# A minibinder for a MerR family transcriptional regulator from Thomasclavelia ramosa

Target sequence: MGYTIREVSEILKIPVSTIRYYENLGLLPVIQRIEGKRVFTNENITDLKRIKKLKDMGMTLKDIKNFNQLYSKGKLSFEQKIMILDQQHTVIIEQIEELQHTLEIIETERLKYSNIINKNHTAIICS

Starting binder: SILDAIFAVDDEIDELNQILGERYGVEDPQKPETPQAKAIVRIVFALERILDELEDLQDAEKAQ

Predicted starting complex, target first:
Amino acid sequence: MGYTIREVSEILKIPVSTIRYYENLGLLPVIQRIEGKRVFTNENITDLKRIKKLKDMGMTLKDIKNFNQLYSKGKLSFEQKIMILDQQHTVIIEQIEELQHTLEIIETERLKYSNIINKNHTAIICS
Amino acid sequence: SILDAIFAVDDEIDELNQILGERYGVEDPQKPETPQAKAIVRIVFALERILDELEDLQDAEKAQ
């Protein structure tokens, strides 16, 4: 069973140009072609999901490519894999803290405007 | 042939994407950062539209 690049793009919500870019940079195993068209397997879709996950965790494409090569050859120990994940966990925790702070600022601003609206509403009713 | 044109356009896209990755370090082709990378990405997107048209022509020819 195979998928066109457009179908994969719709399933994964990854632009077609980005999927082509990842393939052209060697981040994917060999993609089968039938009459010039790329035919993606379920394994290729799993590979793309993994690339997206690693990218979302903050890895560069160069690092993902190196990781894939070492992983497929069994060269990363479990300790090294855990170390990489711990580093990304720390980065994500720091980003969460930054977003929480930004959210507090937004809520404070929203309350200011809500109070102004309520004050004006009360003034209209009383006048 | 249509197939030959498909392979030629696809090879050009591959070449330009390798330049974007190796020379310009583009992490996301939707967001190139330098004027040079933006210019190359515009060419890649134009070639991708041509590739889509060629693939549609191939599909229409096979349906006949």
């Amino acid at each position: 069973m195979g998928y066109t690049i457009r179908e994969v793009s719709e399933i994964l919500k990854i632009p077609v140009s980005t999927i082509r870019y990842y393939e052209n940079l060697g981040l994917l195993p060999v993609i089968q072609r039938i009459e010039g068209k790329r035919v993606f397997t379920n394994e290729n879709i799993t590979d793309l999901k993994r690339i997206k996950k690693l990218k979302d965790m903050g890895m560069t494409l160069k690092d993902i490519k190196n990781f894939n090569q070492l992983y497929s050859k069994g060269k990363l120990s479990f300790e090294q894999k855990i170390m990489i994940l711990d580093q990304q966990h720390t980065v994500i925790i720091e980003q969460i803290e930054e977003l929480q702070h930004t959210l507090e600022i937004i809520e404070t601003e929203r309350l200011k405007y809500s109070n102004i609206i309520n004050k004006n509403h009360t003034a209209i009713i009383c006048s | 042939s249509i197939l030959d044109a498909i392979f030629a356009v696809d090879d050009e896209i591959d070449e330009l994407n390798q330049i974007l990755g190796e020379r310009y370090g583009v992490e996301d082709p939707q967001k190139p950062e330098t004027p040079q990378a933006k210019a190359i990405v515009r060419i890649v997107f134009a070639l991708e539209r041509i590739l889509d048209e060629l693939e549609d022509l191939q599909d229409a020819e096979k349906a006949q």

All structures and binding effects described here are predicted by computation; none has been measured in the laboratory.

## The binder's loop and its flanking helices

Design 1 changes the starting binder, the first parent, by E to Q at position 27, Q to I at 30 and K to Y at 62. Predicted binding is greatly reduced. In the parent, E27 and K62 form salt bridges with target K55 and E35, while Q30 hydrogen-bonds to target S17. The replacements lack the necessary charges or polar group, but with no reliable pose for the variant, the cause is uncertain.

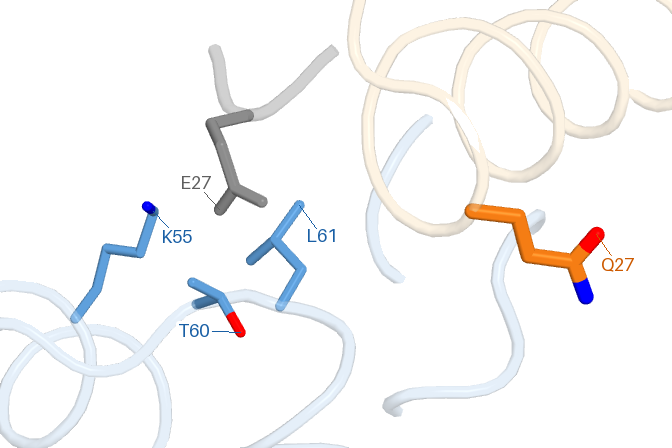
E to Q at position 27, overlaid on the parent's pose near target K55, T60 and L61, with the old side chain gray, the new one orange and target residues blue. Throughout, dashed lines are the polar contacts of just the one model drawn; some don't hold up in repeat predictions, and the text doesn't count them.

Design 2 carries L to I at position 3, E to V at 27 and F to E at 45, and is expected to be a much weaker binder. Its placement is unresolved. Valine cannot reproduce E27's salt bridge or its hydrogen bond to the backbone of target L61, and glutamate replaces a ring that rested on target S17.

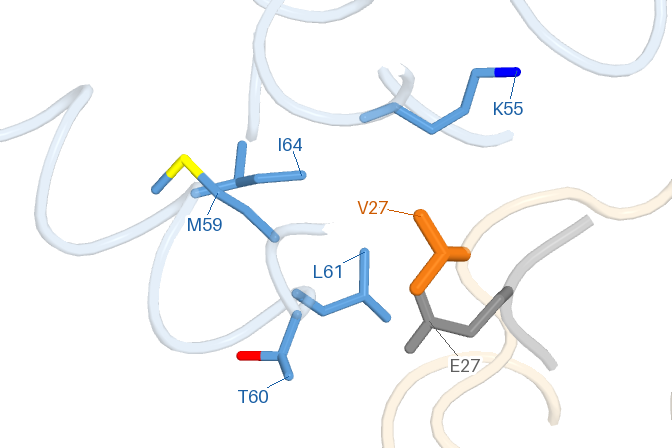
E to V at position 27, with target K55, T60 and L61.

With D to E at position 10, N to Y at 17 and F to N at 45, the modelled interface of design 3 deteriorates sharply. No dependable pose emerges. The parent's D10 pairs with target R33 and R38, and its N17 fits against target Y21 and N24, hydrogen-bonding to the latter. Longer side chains may not suit these sites, though losing F45 could also matter.

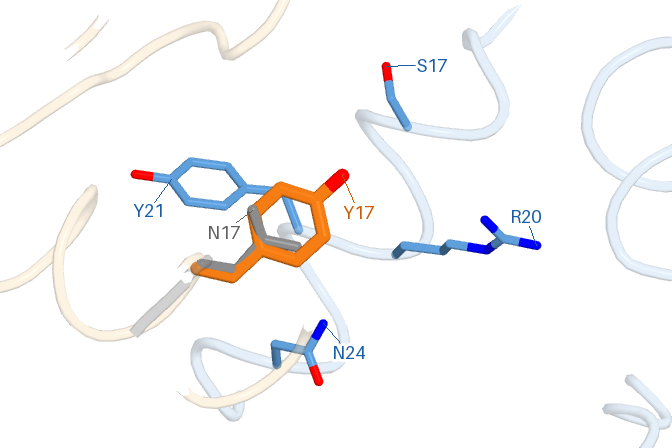
N to Y at position 17, with target Y21 and N24.

Design 4 combines L to Q at position 3, L to K at 20 and E to N at 27, which is predicted to destabilize the complex severely. The leucines, which lay against target E35 and Y21 respectively, become polar, and position 27 again loses its charge. Without a credible pose, these remain only candidate explanations.

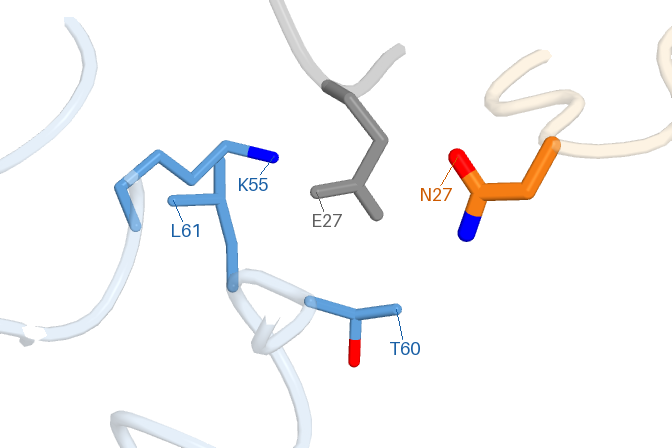
E to N at position 27, overlaid on the parent's pose near target K55, T60 and L61.

## The target helix bearing R20 and Y21

Design 5 has L to A at position 3, P to I at 29 and E to D at 48. Predicted binding is improved, and this becomes the parent. A3 still touches target E35, I29 takes over proline's packing on target T18 and Y21, and the shorter D48 keeps the salt bridge to target R20 while giving up some packing. Elsewhere, binder F7 reaches target R33, Q18 hydrogen-bonds to the backbone of target N24, and Q30 to target T18. The gain may come from a small resettling of the whole interface.

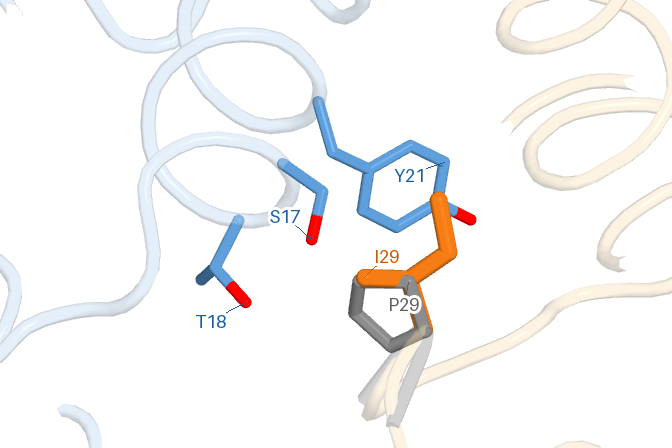
P to I at position 29, with target S17, T18 and Y21.

In design 6, I to E at position 6, F to Y at 7 and D to R at 48 greatly reduce predicted binding. The parent's I6 and F7 cover target G36, where nonpolar groups can approach the backbone closely. Both become more polar, and R48 would put a positive charge by target R20. Either could hurt, but the pose is too uncertain to tell.

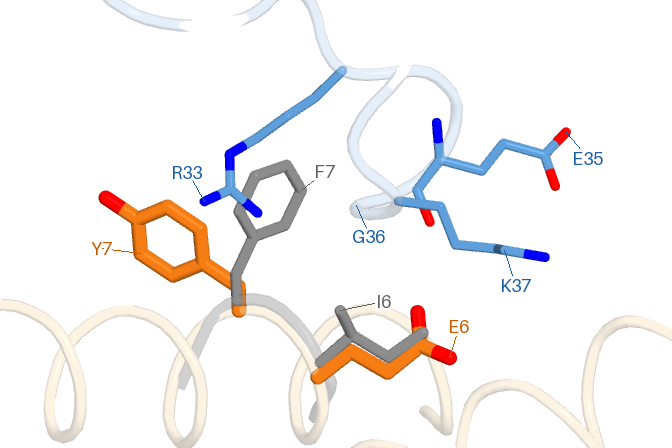
F to Y at position 7 and I to E at 6, overlaid on the parent's pose near target R33, E35 and G36.

Design 7 introduces A to H at position 3, I to Q at 13 and V to G at 26. It is expected to bind far more weakly, and has no settled pose. Binder V26 held target Y21 through both packing and a backbone hydrogen bond; glycine removes the side chain and may loosen the loop. I13 only grazed target N24, so its replacement might instead disturb the binder's own packing.

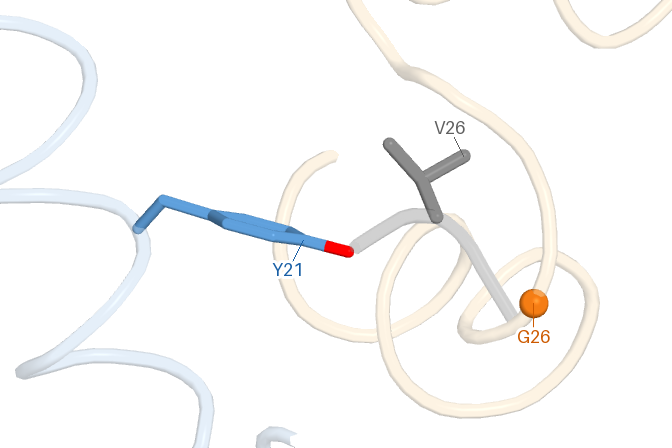
V to G at position 26, overlaid on the parent's pose near target Y21.

The mutations of design 8 are L to Q at position 51, D to E at 56 and Q to H at 58, and the modelled interface deteriorates badly. Q51 trades packing on target R20 for a hydrogen bond, and binder D14 gains a salt bridge to that arginine. However, E56 loses aspartate's salt bridge to target R6, H58 loses the hydrogen bond to the backbone of target E35, and packing by binder A3, I6 and F7 diminishes. These losses apparently outweigh the gains.

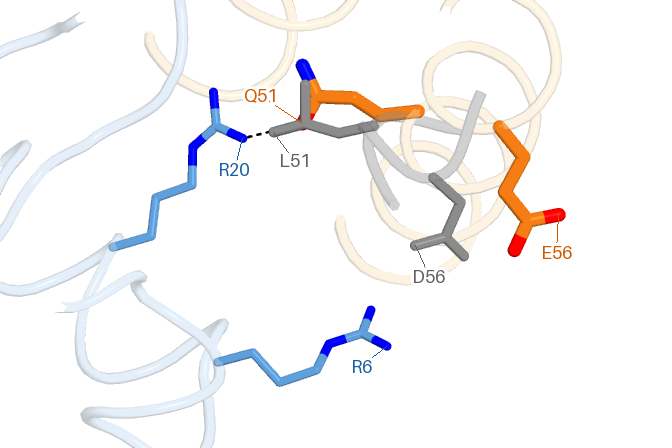
L to Q at position 51 and D to E at 56, with target R6 and R20.

## The target loop from R33 to R38 and the patch around K55

Design 9 makes A to S at position 3, E to K at 27 and E to M at 55, and is predicted to destabilize the complex greatly. It cannot be placed with confidence. Binder K27 would face target K55, turning attraction into likely repulsion, while methionine removes a polar group beside target K37.

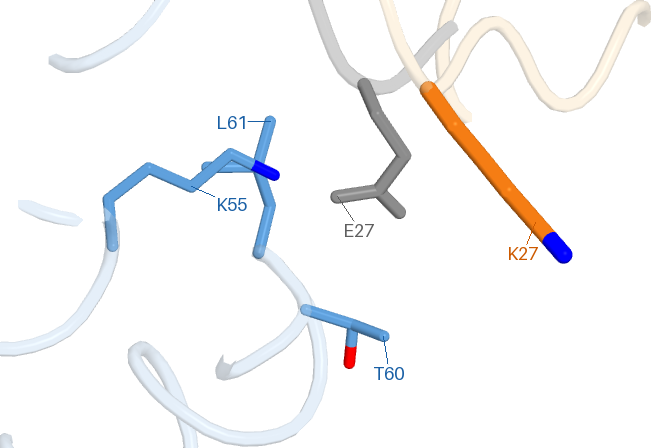
E to K at position 27, overlaid on the parent's pose near target K55, T60 and L61.

Design 10, with A to L at position 3, D to G at 14 and E to Q at 55, is expected to be a stronger binder and becomes the parent. The restored L3 lies against target E35, as alanine did. Q55 keeps its packing on target K37 and adds a hydrogen bond to the backbone of target G36, something an amide can donate and a carboxylate cannot. That plausibly helps, although it is not tested alone. The gain comes despite G14 giving up aspartate's hydrogen bond to target N24, and binder F7 leaving target R33.

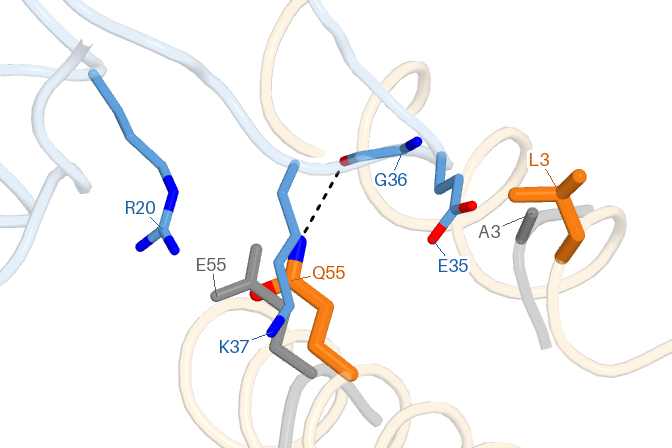
E to Q at position 55 and A to L at 3, with target E35, G36 and K37.

For design 11, I to E at position 29, L to F at 51 and Q to S at 55 reduce predicted binding drastically. No trustworthy pose is found. Glutamate puts a charge where isoleucine covered target T18 and Y21, serine is probably too short to reach target G36, and phenylalanine adds bulk near target R20.

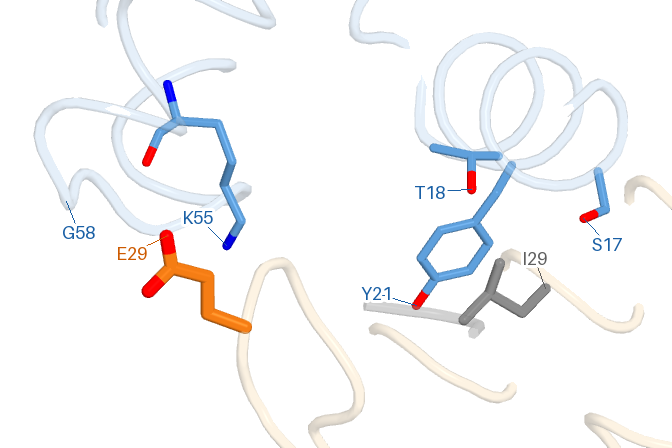
I to E at position 29, overlaid on the parent's pose near target T18 and Y21.

## The surface from target P15 to L25 and its neighbours

Design 12 brings E to A at position 12, Q to R at 18 and Q to F at 30. The modelled interface improves, making this the parent. F30 keeps the contact with target P15, a natural partner for an aromatic ring, but drops glutamine's hydrogen bonds to target S17 and T18. Binder D48 now hydrogen-bonds to S17, and I29 shifts from T18 to S17. R18 merely brushes target N24 and L25, losing a backbone hydrogen bond, and position 12 makes no lasting contact before or after. The contacts do not clearly explain the gain.

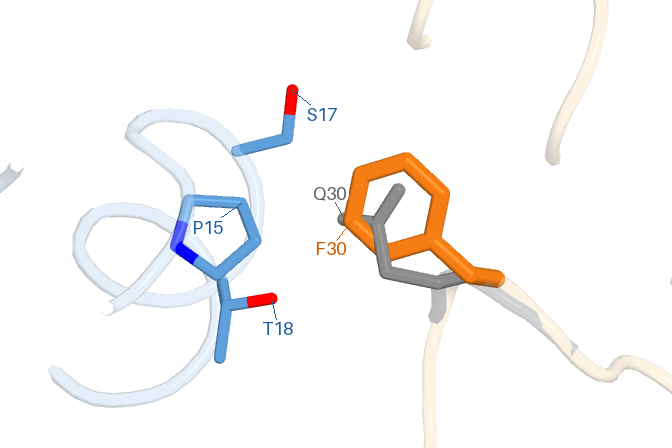
Q to F at position 30, with target P15, S17 and T18.

Design 13 has L to R at position 3, I to N at 29 and L to Y at 51, and is expected to be a far weaker binder. N29 stays on target Y21 and hydrogen-bonds to target T18, while Y51 packs against target R20 and hydrogen-bonds to the backbone of target G36. But R3 leaves target E35 despite their opposite charges, binder I6 leaves G36, and D48 loses its bond to target S17. The new hydrogen bonds seem poor compensation.

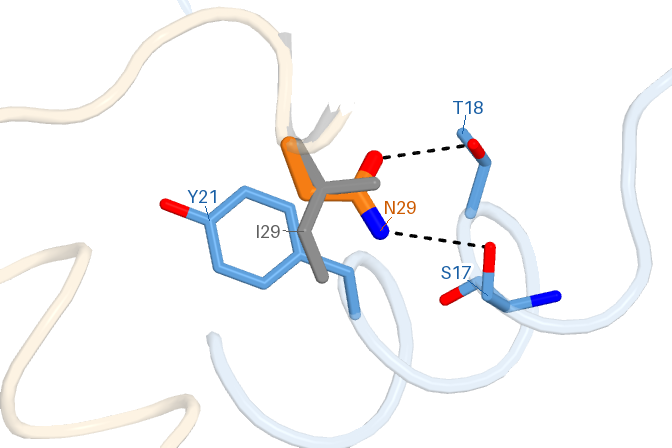
I to N at position 29, with target S17, T18 and Y21.

In design 14, G to Y at position 14, E to K at 27 and I to R at 29 are predicted to destabilize the complex heavily. The pose is again unreliable. The binder's loop gains positive charge near target K55, forfeiting E27's salt bridge and isoleucine's fit on target S17 and Y21. Tyrosine may also crowd target N24.

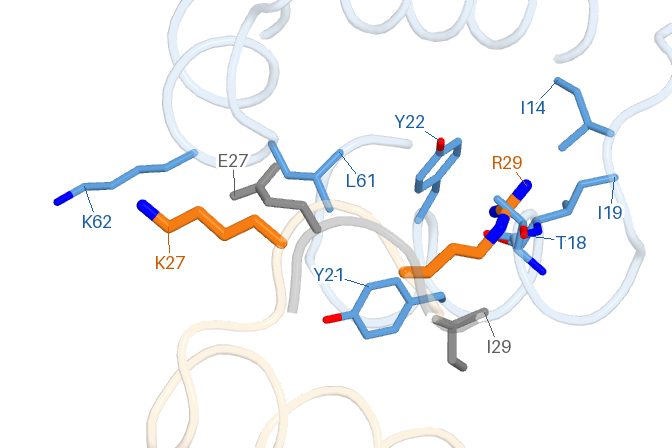
E to K at position 27 and I to R at 29, overlaid on the parent's pose near target T18, Y21 and L61.

Design 15 carries F to M at position 7, D to T at 10 and R to M at 18. Predicted binding is strongly reduced. Neutral T10 barely reaches target R33 and R38, where aspartate formed salt bridges. M7 loses the packing on target G36, and binder Q55 its hydrogen bond there. M18 is as peripheral as arginine was, so the damage probably centres on the target's loop.

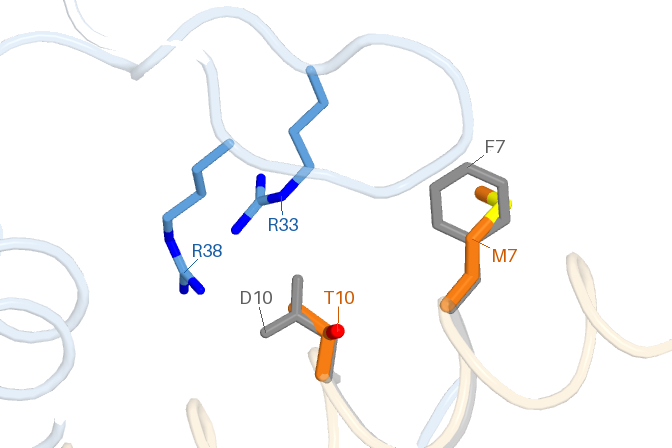
D to T at position 10 and F to M at 7, with the parent binder overlaid on the new pose near target R33 and R38.

With N to S at position 17, R to D at 18 and D to E at 56, the modelled interface of design 16 deteriorates greatly. S17 in the binder still touches target Y21 and N24 but lacks asparagine's hydrogen bond, and D18 remains marginal. E56 once more loses the salt bridge to target R6, suggesting that side-chain length matters here. Binder F30 replaces F45 against target S17 and D48 gains packing on target R20, evidently without making up the difference.

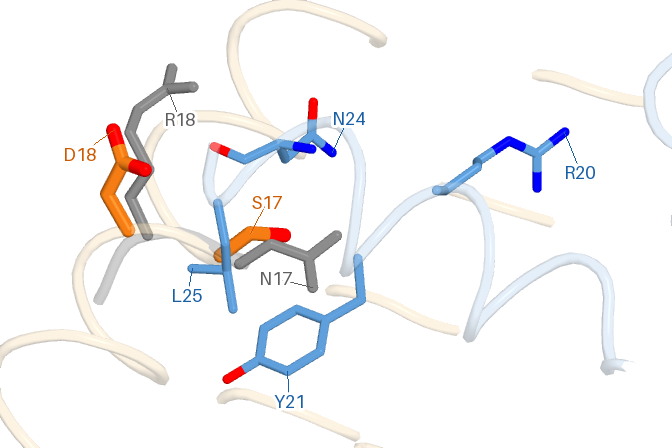
N to S at position 17 and R to D at 18, with target Y21, N24 and L25.

## The whole interface

Design 12 is the best of the run, with a confidently modelled interface and predicted binding far better than the starting binder's. It carries A12, G14, R18, I29, F30, D48 and Q55, with L3 restored.

Final binder: SILDAIFAVDDAIGELNRILGERYGVEDIFKPETPQAKAIVRIVFALDRILDELQDLQDAEKAQ

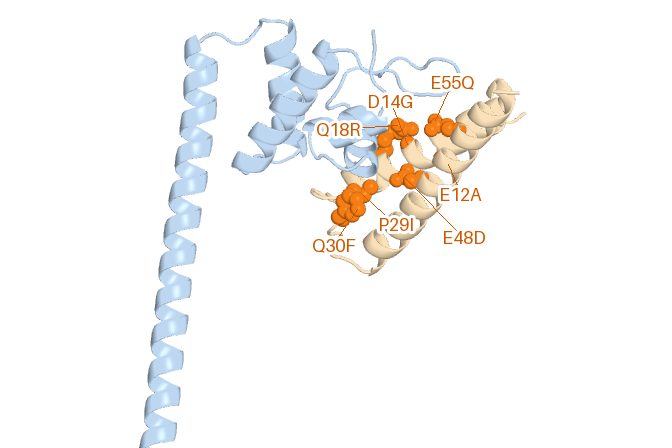
The final complex, with the target pale blue, the binder pale orange and side chains that differ from the start as orange spheres.

Because every design changes several residues, preferences at single positions are inferences. The predictions favor acidic side chains facing the target's basic ones: binder D10 at R33 and R38, E27 at K55, D48 at R20, D52 at R6 and R20, D56 at R6, and D59 at K37.

They also favor nonpolar cover for target Y21 from binder L20, V26 and I29, with N17 alongside bonding to target N24. Binder F30 suits target P15, and F45 target S17. At the target's E35 and G36, the preferred arrangement is packing from binder L3, I6 and F7, backbone hydrogen bonds from the glutamines at 55 and 58, and a salt bridge from K62. Alanine is also tolerated at position 3.

The changes to avoid, on these predictions, are removing or reversing the charge at binder position 27, putting polar residues at 29, lengthening D56, and replacing F7, D10, N17, F45 or L51 with the alternatives tried. Extra hydrogen bonds do not appear to pay when existing packing and salt bridges are lost along the way.